# Editing a nanobody against a type III secretion protein

The target, a type III secretion protein from Burkholderiales (possibly just one domain of it): MSSNQNPVLQSLRSLTKKFDASTDGIADFQRRQTNGEQPDPEEFTRLLSQQSVTHSAMNAQFSLLQKPLKTVLNETR

The starting nanobody: QVKLEESGGGLVQAGGSLRLSCAASERTFNLLAVAWFRQAPGAEREFVAVINPDGGITYYADSVKGRFTISRDNAKVTVYLQMNNLKREDTAVYFCAVPRLDLGGPSPRYKTYWGQGTQVTVSS

Structure prediction before any mutation:
Amino acid sequence: MSSNQNPVLQSLRSLTKKFDASTDGIADFQRRQTNGEQPDPEEFTRLLSQQSVTHSAMNAQFSLLQKPLKTVLNETR
Amino acid sequence: QVKLEESGGGLVQAGGSLRLSCAASERTFNLLAVAWFRQAPGAEREFVAVINPDGGITYYADSVKGRFTISRDNAKVTVYLQMNNLKREDTAVYFCAVPRLDLGGPSPRYKTYWGQGTQVTVSS
């Protein structure tokens, strides 16, 4: 993979961190619920949405790596 | 921007059933978890149920477990709440809600977008 200067790869790294954080938060919510705690369901709703949105954005960024970067940037503007 | 429209409320006798719908105009709704909340007069808004975007994860408040079922049909851009064995305590205005993620600031901000609500009244 190229250096950290590639903007698509930088975006993918950032999105992956957010995706992983939301996945970990979802698992933590479910574990606390199973243990009889009352975790915040609004937070759960946000984590579920964040996971889906970041996953969709990651797929879009990955598709950019398969096209000439110049052409894709013009189309996404 | 997601516009939410609840429907399906009404007057029903205890033990009866209703199905609420939360419809959206934008297909980006299909990427969001959707929750139902309810608010009885003079009370705080109370969580009811939530469904993730593909429908594989659901979660219910203890007070409705086993009686209510949340589902979605992404082709119709709609989330449903099937309410069975209704009780007087279920009387409330029901709201669907989606969180909006704002990732642009120094800290992520979450703002919940609510529909206008649909009234459910359970008589005995």
């Amino acid at each position: 993979m190229s250096s950290n200067q590639n903007p698509v790869l930088q975006s993918l790294r950032s999105l992956t961190k957010k995706f992983d954080a939301s996945t970990d938060g979802i698992a933590d919510f479910q574990r606390r619920q199973t243990n009889g705690e009352q975790p915040d369901p609004e937070e759960f709703t946000r984590l579920l949405s964040q996971q889906s949105v970041t996953h969709s954005a990651m797929n879009a960024q990955f598709s950019l790596l398969q096209k000439p970067l110049k052409t894709v940037l013009n189309e996404t503007r | 921007q997601v516009k939410l429209e609840e429907s399906g409320g009404g007057l029903v006798q205890a033990g009866g059933s209703l199905r609420l719908s939360c419809a959206a105009s934008e297909r980006t709704f299909n990427l969001l978890a959707v929750a139902w909340f309810r608010q009885a007069p003079g009370a705080e808004r109370e969580f009811v149920a939530v469904i993730n975007p593909d429908g594989g994860i659901t979660y219910y408040a203890d007070s409705v477990k086993g009686r209510f079922t949340i589902s979605r049909d992404n082709a119709k851009v709609t989330v449903y709440l099937q309410m069975n064995n209704l009780k007087r305590e279920d009387t409330a205005v029901y709201f669907c809600a989606v969180p909006r993620l704002d990732l642009g600031g120094p800290s992520p901000r979450y703002k919940t977008y609510w529909g206008q609500g649909t009234q459910v009244t359970v008589s005995s």

The site lay on the target's helices, with a hydrophobic patch (F29, P41, F44, L48) beside a more polar stretch (T45, R46, S49, Q50, S52). At the start, the binder's CDR2 covered much of the patch, CDR1 met the middle of the site, and CDR3 lay along the polar stretch. Residues are numbered sequentially along each chain, not by an antibody scheme.

All structures and binding effects here were computed, and none was measured. Each step made substitutions in the parent, meaning the best design up to that point, and was judged against it.

## Step 1: A33M+Y59N

With A33M+Y59N applied, predicted binding fell sharply, and the starting design remained the parent. The binder's A33, in CDR1, had nestled against target T45 and L48, with its backbone hydrogen-bonded to S49. Its Y59, in CDR2, had lain against target F29, Q33 and F44.

The variant could not be placed reliably on the target. Methionine may have crowded a tight spot, and asparagine offers far less surface than an aromatic ring, but the two effects could not be separated.

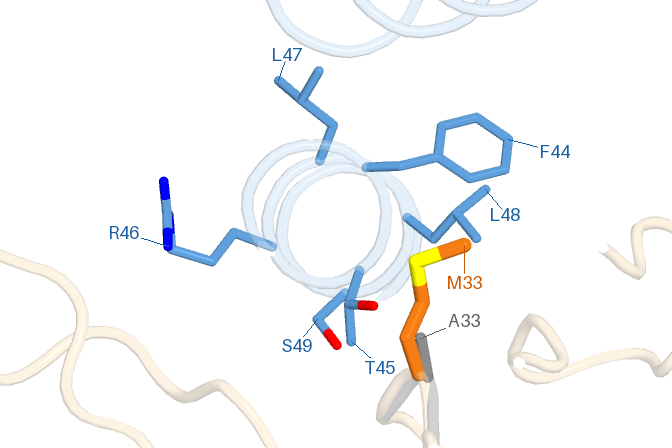
A33M laid onto the parent's pose near target T45, L48 and S49, with the old side chain gray, the new one orange and target residues blue. Dashes in these pictures mark polar contacts in a single prediction; the text follows the consensus of the predictions, so the two can differ.

## Step 2: A33P

The A33P variant's modelled grip was far looser than before, and it was dropped. No dependable pose replaced alanine's contacts with target T45, L48 and S49. Proline is compact, but it restricts the backbone and lacks an amide hydrogen, so it plausibly disturbed the backbone hydrogen bond to S49.

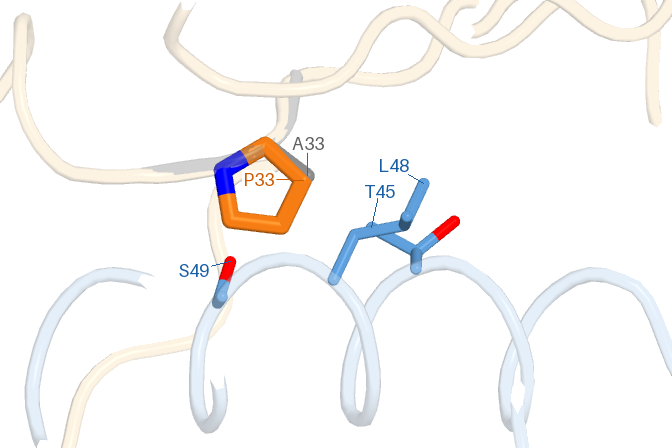
A33P laid onto the parent's pose, with target T45, L48 and S49.

## Step 3: L31T

For L31T, the computed result was weaker binding, so leucine stayed. This CDR1 residue had engaged target S52 through a backbone hydrogen bond, which threonine could in principle also make. Yet the variant's position on the target was uncertain. The contacts did not explain the loss, though a side chain branching so near the backbone might have reshaped the loop.

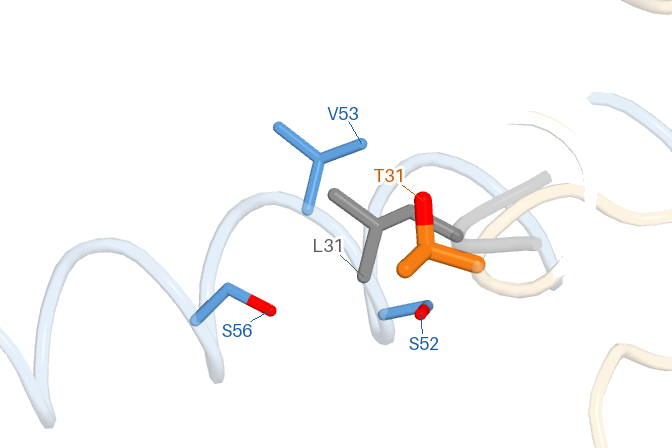
L31T beside target S52, V53 and S56.

## Step 4: A33D

Set against the parent, A33D was predicted to be a much weaker binder and was discarded. It too lacked a trustworthy pose. Aspartate would have pressed a charge against target T45 and L48, where shedding its water would be costly. Taken with the methionine and proline variants, this suggested a snug position suited to a small, neutral residue with an ordinary backbone.

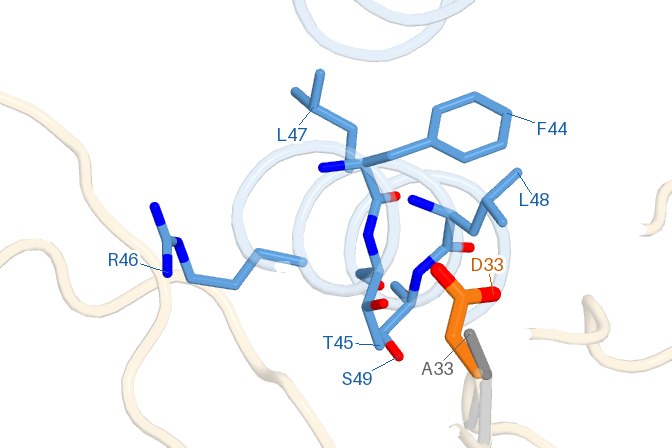
A33D laid onto the parent's pose, with target residues F44 through S49.

## Step 5: I57D

Under I57D, predicted binding was far worse, and the parent was unchanged. The binder's I57, in CDR2, had rested on the ring of target F44, while the aspartate variant found no convincing placement. A short, charged side chain is a poor cover for phenylalanine, so losing that hydrophobic contact was a likely cause.

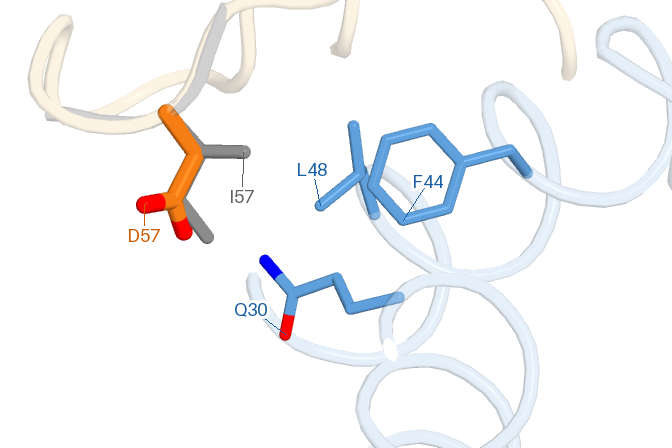
I57D laid onto the parent's pose, with target Q30, F44 and L48.

## Step 6: P99I

With P99I applied, predicted binding was greatly enhanced, and this variant became the parent. Proline at this CDR3 position had touched target T45, R46 and S49. Isoleucine kept T45 and R46 but gave up S49, so the gain did not come from reaching more residues.

Its branched hydrocarbon may have fitted better against threonine's methyl group and arginine's aliphatic stem. Removing proline may also have let the loop settle differently.

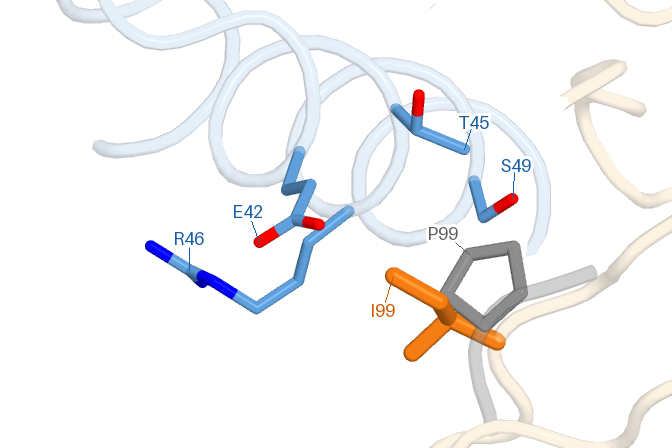
P99I among target E42, T45, R46 and S49.

## Step 7: V50L+P53E

The V50L+P53E variant's predicted hold on the target was much looser, and neither substitution was kept. In CDR2, V50 had fitted against target F44 and T45, and P53 against S52. The variant's binding geometry was left unresolved. Leucine could have overfilled valine's space, or glutamate could have loosened a turn that proline held in shape.

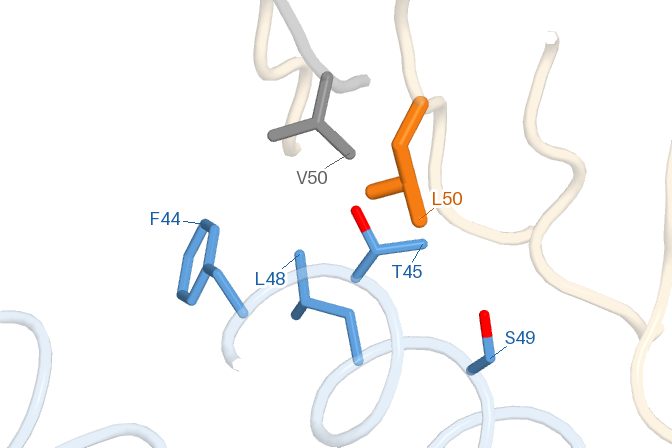
V50L beside target F44, T45, L48 and S49.

## Step 8: N52I+P108I

N52I+P108I was computed to bind far more weakly and was set aside. In the parent, CDR2's N52 lay against target L48 and CDR3's P108 against target K18. No reliable complex emerged for the variant.

Isoleucine looks like a natural partner for leucine, but asparagine often braces a loop through internal hydrogen bonds. That role, or extra bulk at either position, might have mattered.

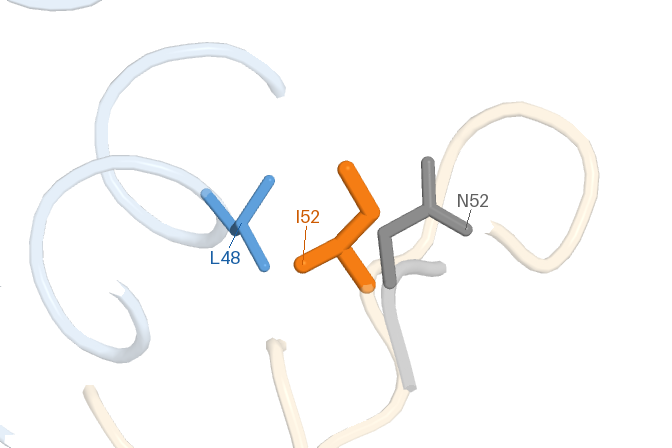
N52I laid onto the parent's pose, next to target L48.

## Step 9: I57S+L101A

Compared with the parent, I57S+L101A was a much weaker binder in the prediction and went no further. The binder's I57 had covered target F44 and L48, while L101, in CDR3, had leaned on S49 and Q50. Both substitutions stripped away hydrophobic surface, and the pose became uncertain. This agreed with the I57D result, although either change could have been responsible.

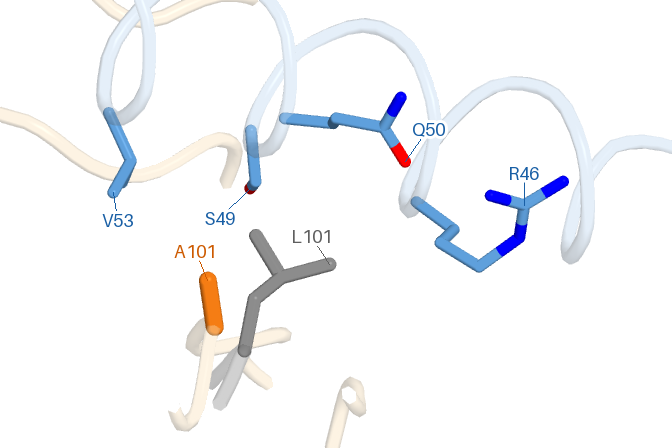
L101A laid onto the parent's pose, with target R46, S49, Q50 and V53.

## Step 10: Y110F

Under Y110F, modelled binding was far worse, so tyrosine was retained. This CDR3 residue had packed against target R46. Phenylalanine preserves the ring and removes only the hydroxyl, yet the variant had no well-defined pose.

Y110 had hydrogen-bonded to target Q50 in the starting design, which hinted at a polar role. That bond was absent from the parent, however, so the contacts did not fully explain the drop.

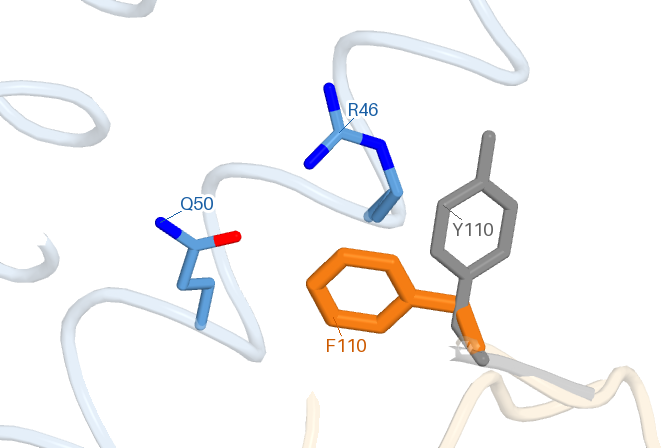
Y110F laid onto the parent's pose, with target R46 and Q50.

## Step 11: G105D

With G105D applied, binding was expected to be reduced, and the substitution was not kept. Glycine in CDR3 had just grazed target K18. Aspartate might have paired with that lysine, but it made no lasting contact with the target. Binder Y110 regained its hydrogen bond to Q50 without rescuing the result. Perhaps the loop needed a backbone shape that glycine adopts more easily.

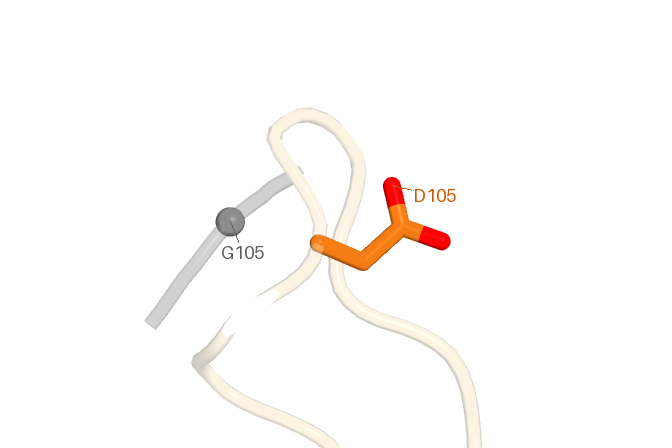
G105D with the parent laid onto the new pose and no target residue close enough to draw.

## Step 12: L101I+P106Q

The L101I+P106Q variant's computed grip was tighter than before, making it the new parent. Leucine at 101 had touched target S49 and Q50, whereas isoleucine kept only S49. At 106, also in CDR3, proline had made no persistent contact, and glutamine lightly brushed target K18.

Nearby, binder L103 gained packing against target V53. A small rearrangement of the loop may therefore have brought the benefit, though neither substitution could be credited alone.

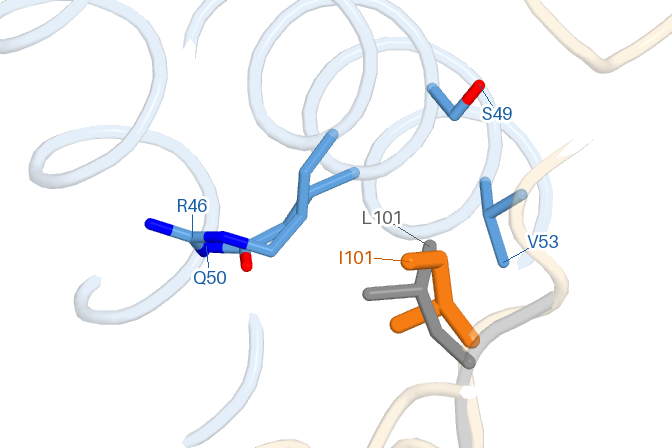
L101I among target R46, S49, Q50 and V53.

## Step 13: L103Q

For L103Q, the computed outcome was much weaker binding, and leucine stayed. In the parent, this CDR3 residue packed against target V53 and T54 and made a backbone hydrogen bond to K18. Glutamine managed only a glancing touch on K18, and binder P108 lost its contact with that lysine too. Leucine's hydrophobic side chain seemed to anchor this part of the loop.

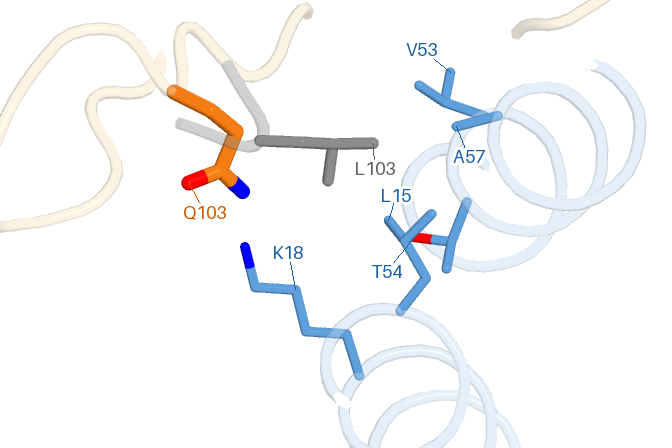
L103Q with target L15, K18, V53, T54 and A57.

## Step 14: Y59F

Set against the parent, Y59F was predicted to be a roughly equivalent binder and was not adopted. Phenylalanine met target F29, Q33 and F44 just as tyrosine had. The ring apparently did the work here, with little need for the hydroxyl. The same chemical change had fared very differently at position 110.

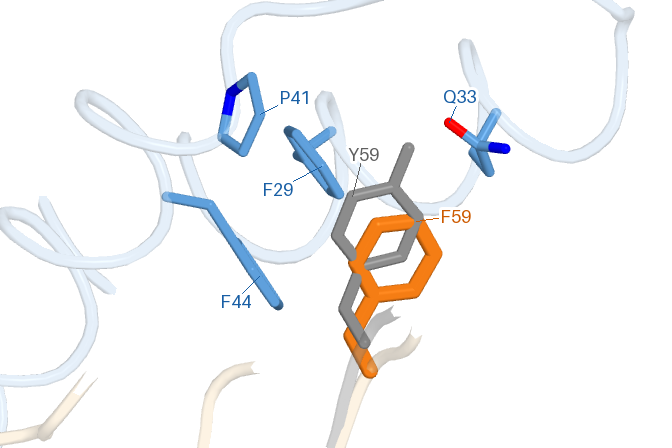
Y59F with target F29, Q33, P41 and F44.

## Step 15: I101T

Under I101T, predicted binding was worse, so isoleucine was kept. It had packed against target S49, while threonine only skimmed R46 and Q50. Binder P108 also came away from target K18. Threonine shares isoleucine's branching but is smaller and more polar, suggesting that hydrophobic bulk mattered even beside these polar target residues.

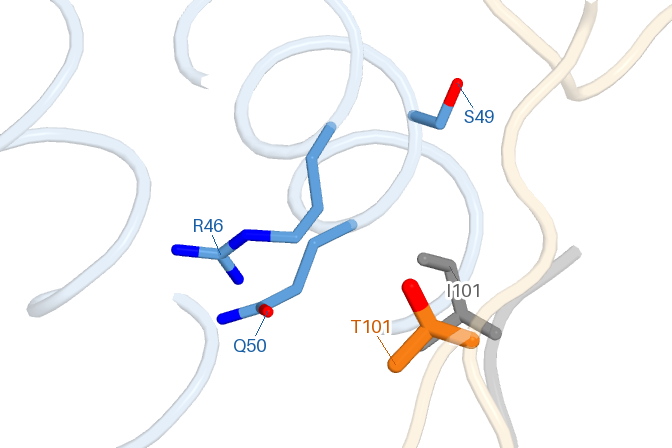
I101T beside target R46, S49 and Q50.

## Step 16: P108V

With P108V applied, modelled binding was enhanced, and the variant took over as parent. Proline had touched target K18, and valine kept that contact while also reaching Q50. Binder I101 gained packing against target R46 and V53 as well.

Valine probably suited the aliphatic portions of lysine and glutamine and let CDR3 sit closer. The similar isoleucine in step 8 had come with N52I and in an earlier parent, so it offered no clean comparison.

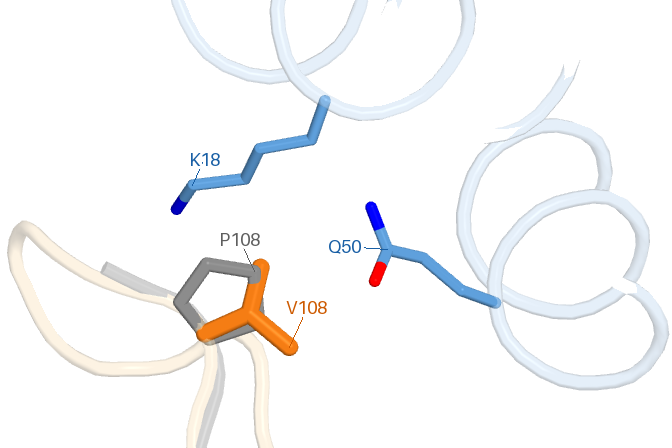
P108V with target K18 and Q50.

## Step 17: K111R

The K111R variant's predicted grip was about the same as before, and the parent stood. Neither lysine nor arginine at this CDR3 position held a contact with the target. Elsewhere, binder Y59 gained a hydrogen bond to target Q33, while I101 lost its packing on R46. Little change was unsurprising for a substitution that preserved charge away from the interface.

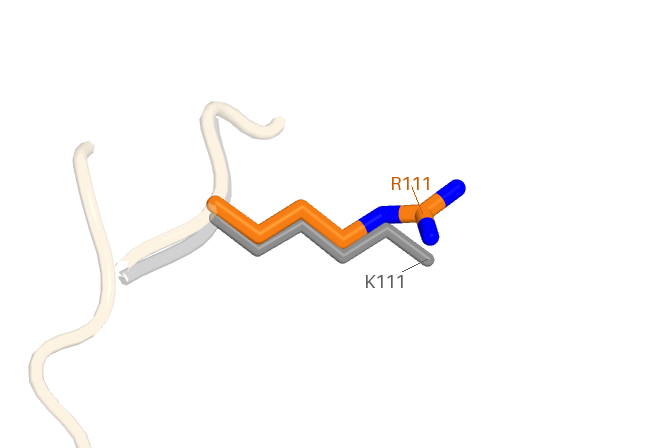
K111R, with no target residue near enough to draw.

## The resulting design

The best design came from step 16 and carried P99I+L101I+P106Q+P108V, all in CDR3. It was predicted to bind far better than the start, with a confidently modelled interface.

Its sequence: QVKLEESGGGLVQAGGSLRLSCAASERTFNLLAVAWFRQAPGAEREFVAVINPDGGITYYADSVKGRFTISRDNAKVTVYLQMNNLKREDTAVYFCAVIRIDLGGQSVRYKTYWGQGTQVTVSS

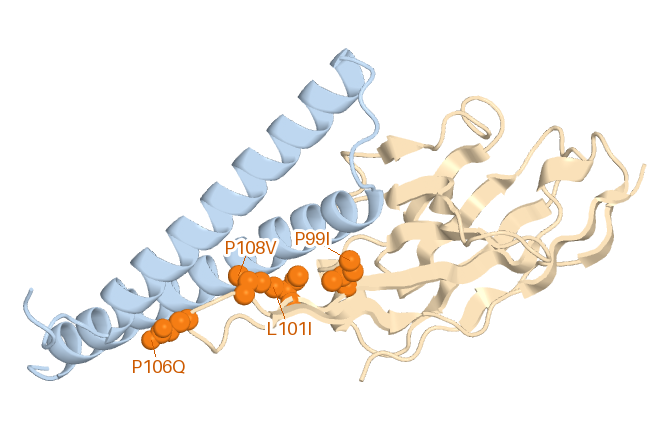
The whole final complex, with the target pale blue, the binder pale orange and the side chains that differ from the start as orange spheres.

## What this target wants

The predictions favored hydrophobic cover over the target's F29, F44 and L48, supplied by binder V50, I57 and an aromatic ring at 59, either tyrosine or phenylalanine. In the middle of the site, they favored a small alanine at 33 and leucine at 31, whose backbones hydrogen-bonded to target S49 and S52.

In CDR3, they favored branched aliphatic side chains, even against polar neighbors: I99 on target T45 and R46, I101 along R46, S49, Q50 and V53, L103 on V53 and T54, and V108 on K18 and Q50. They also favored keeping tyrosine at 110 against R46, and glycine at 105, whose backbone hydrogen-bonded to K18 in the final model.

The changes to avoid, by these predictions, were aspartate at 33, 57 or 105, proline at 33, threonine at 31, polar replacements at 101 or 103, and removal of the hydroxyl at 110. Positions 50, 52 and 53 were changed only in paired substitutions, all predicted to bind far worse, so their individual tolerances remained unknown.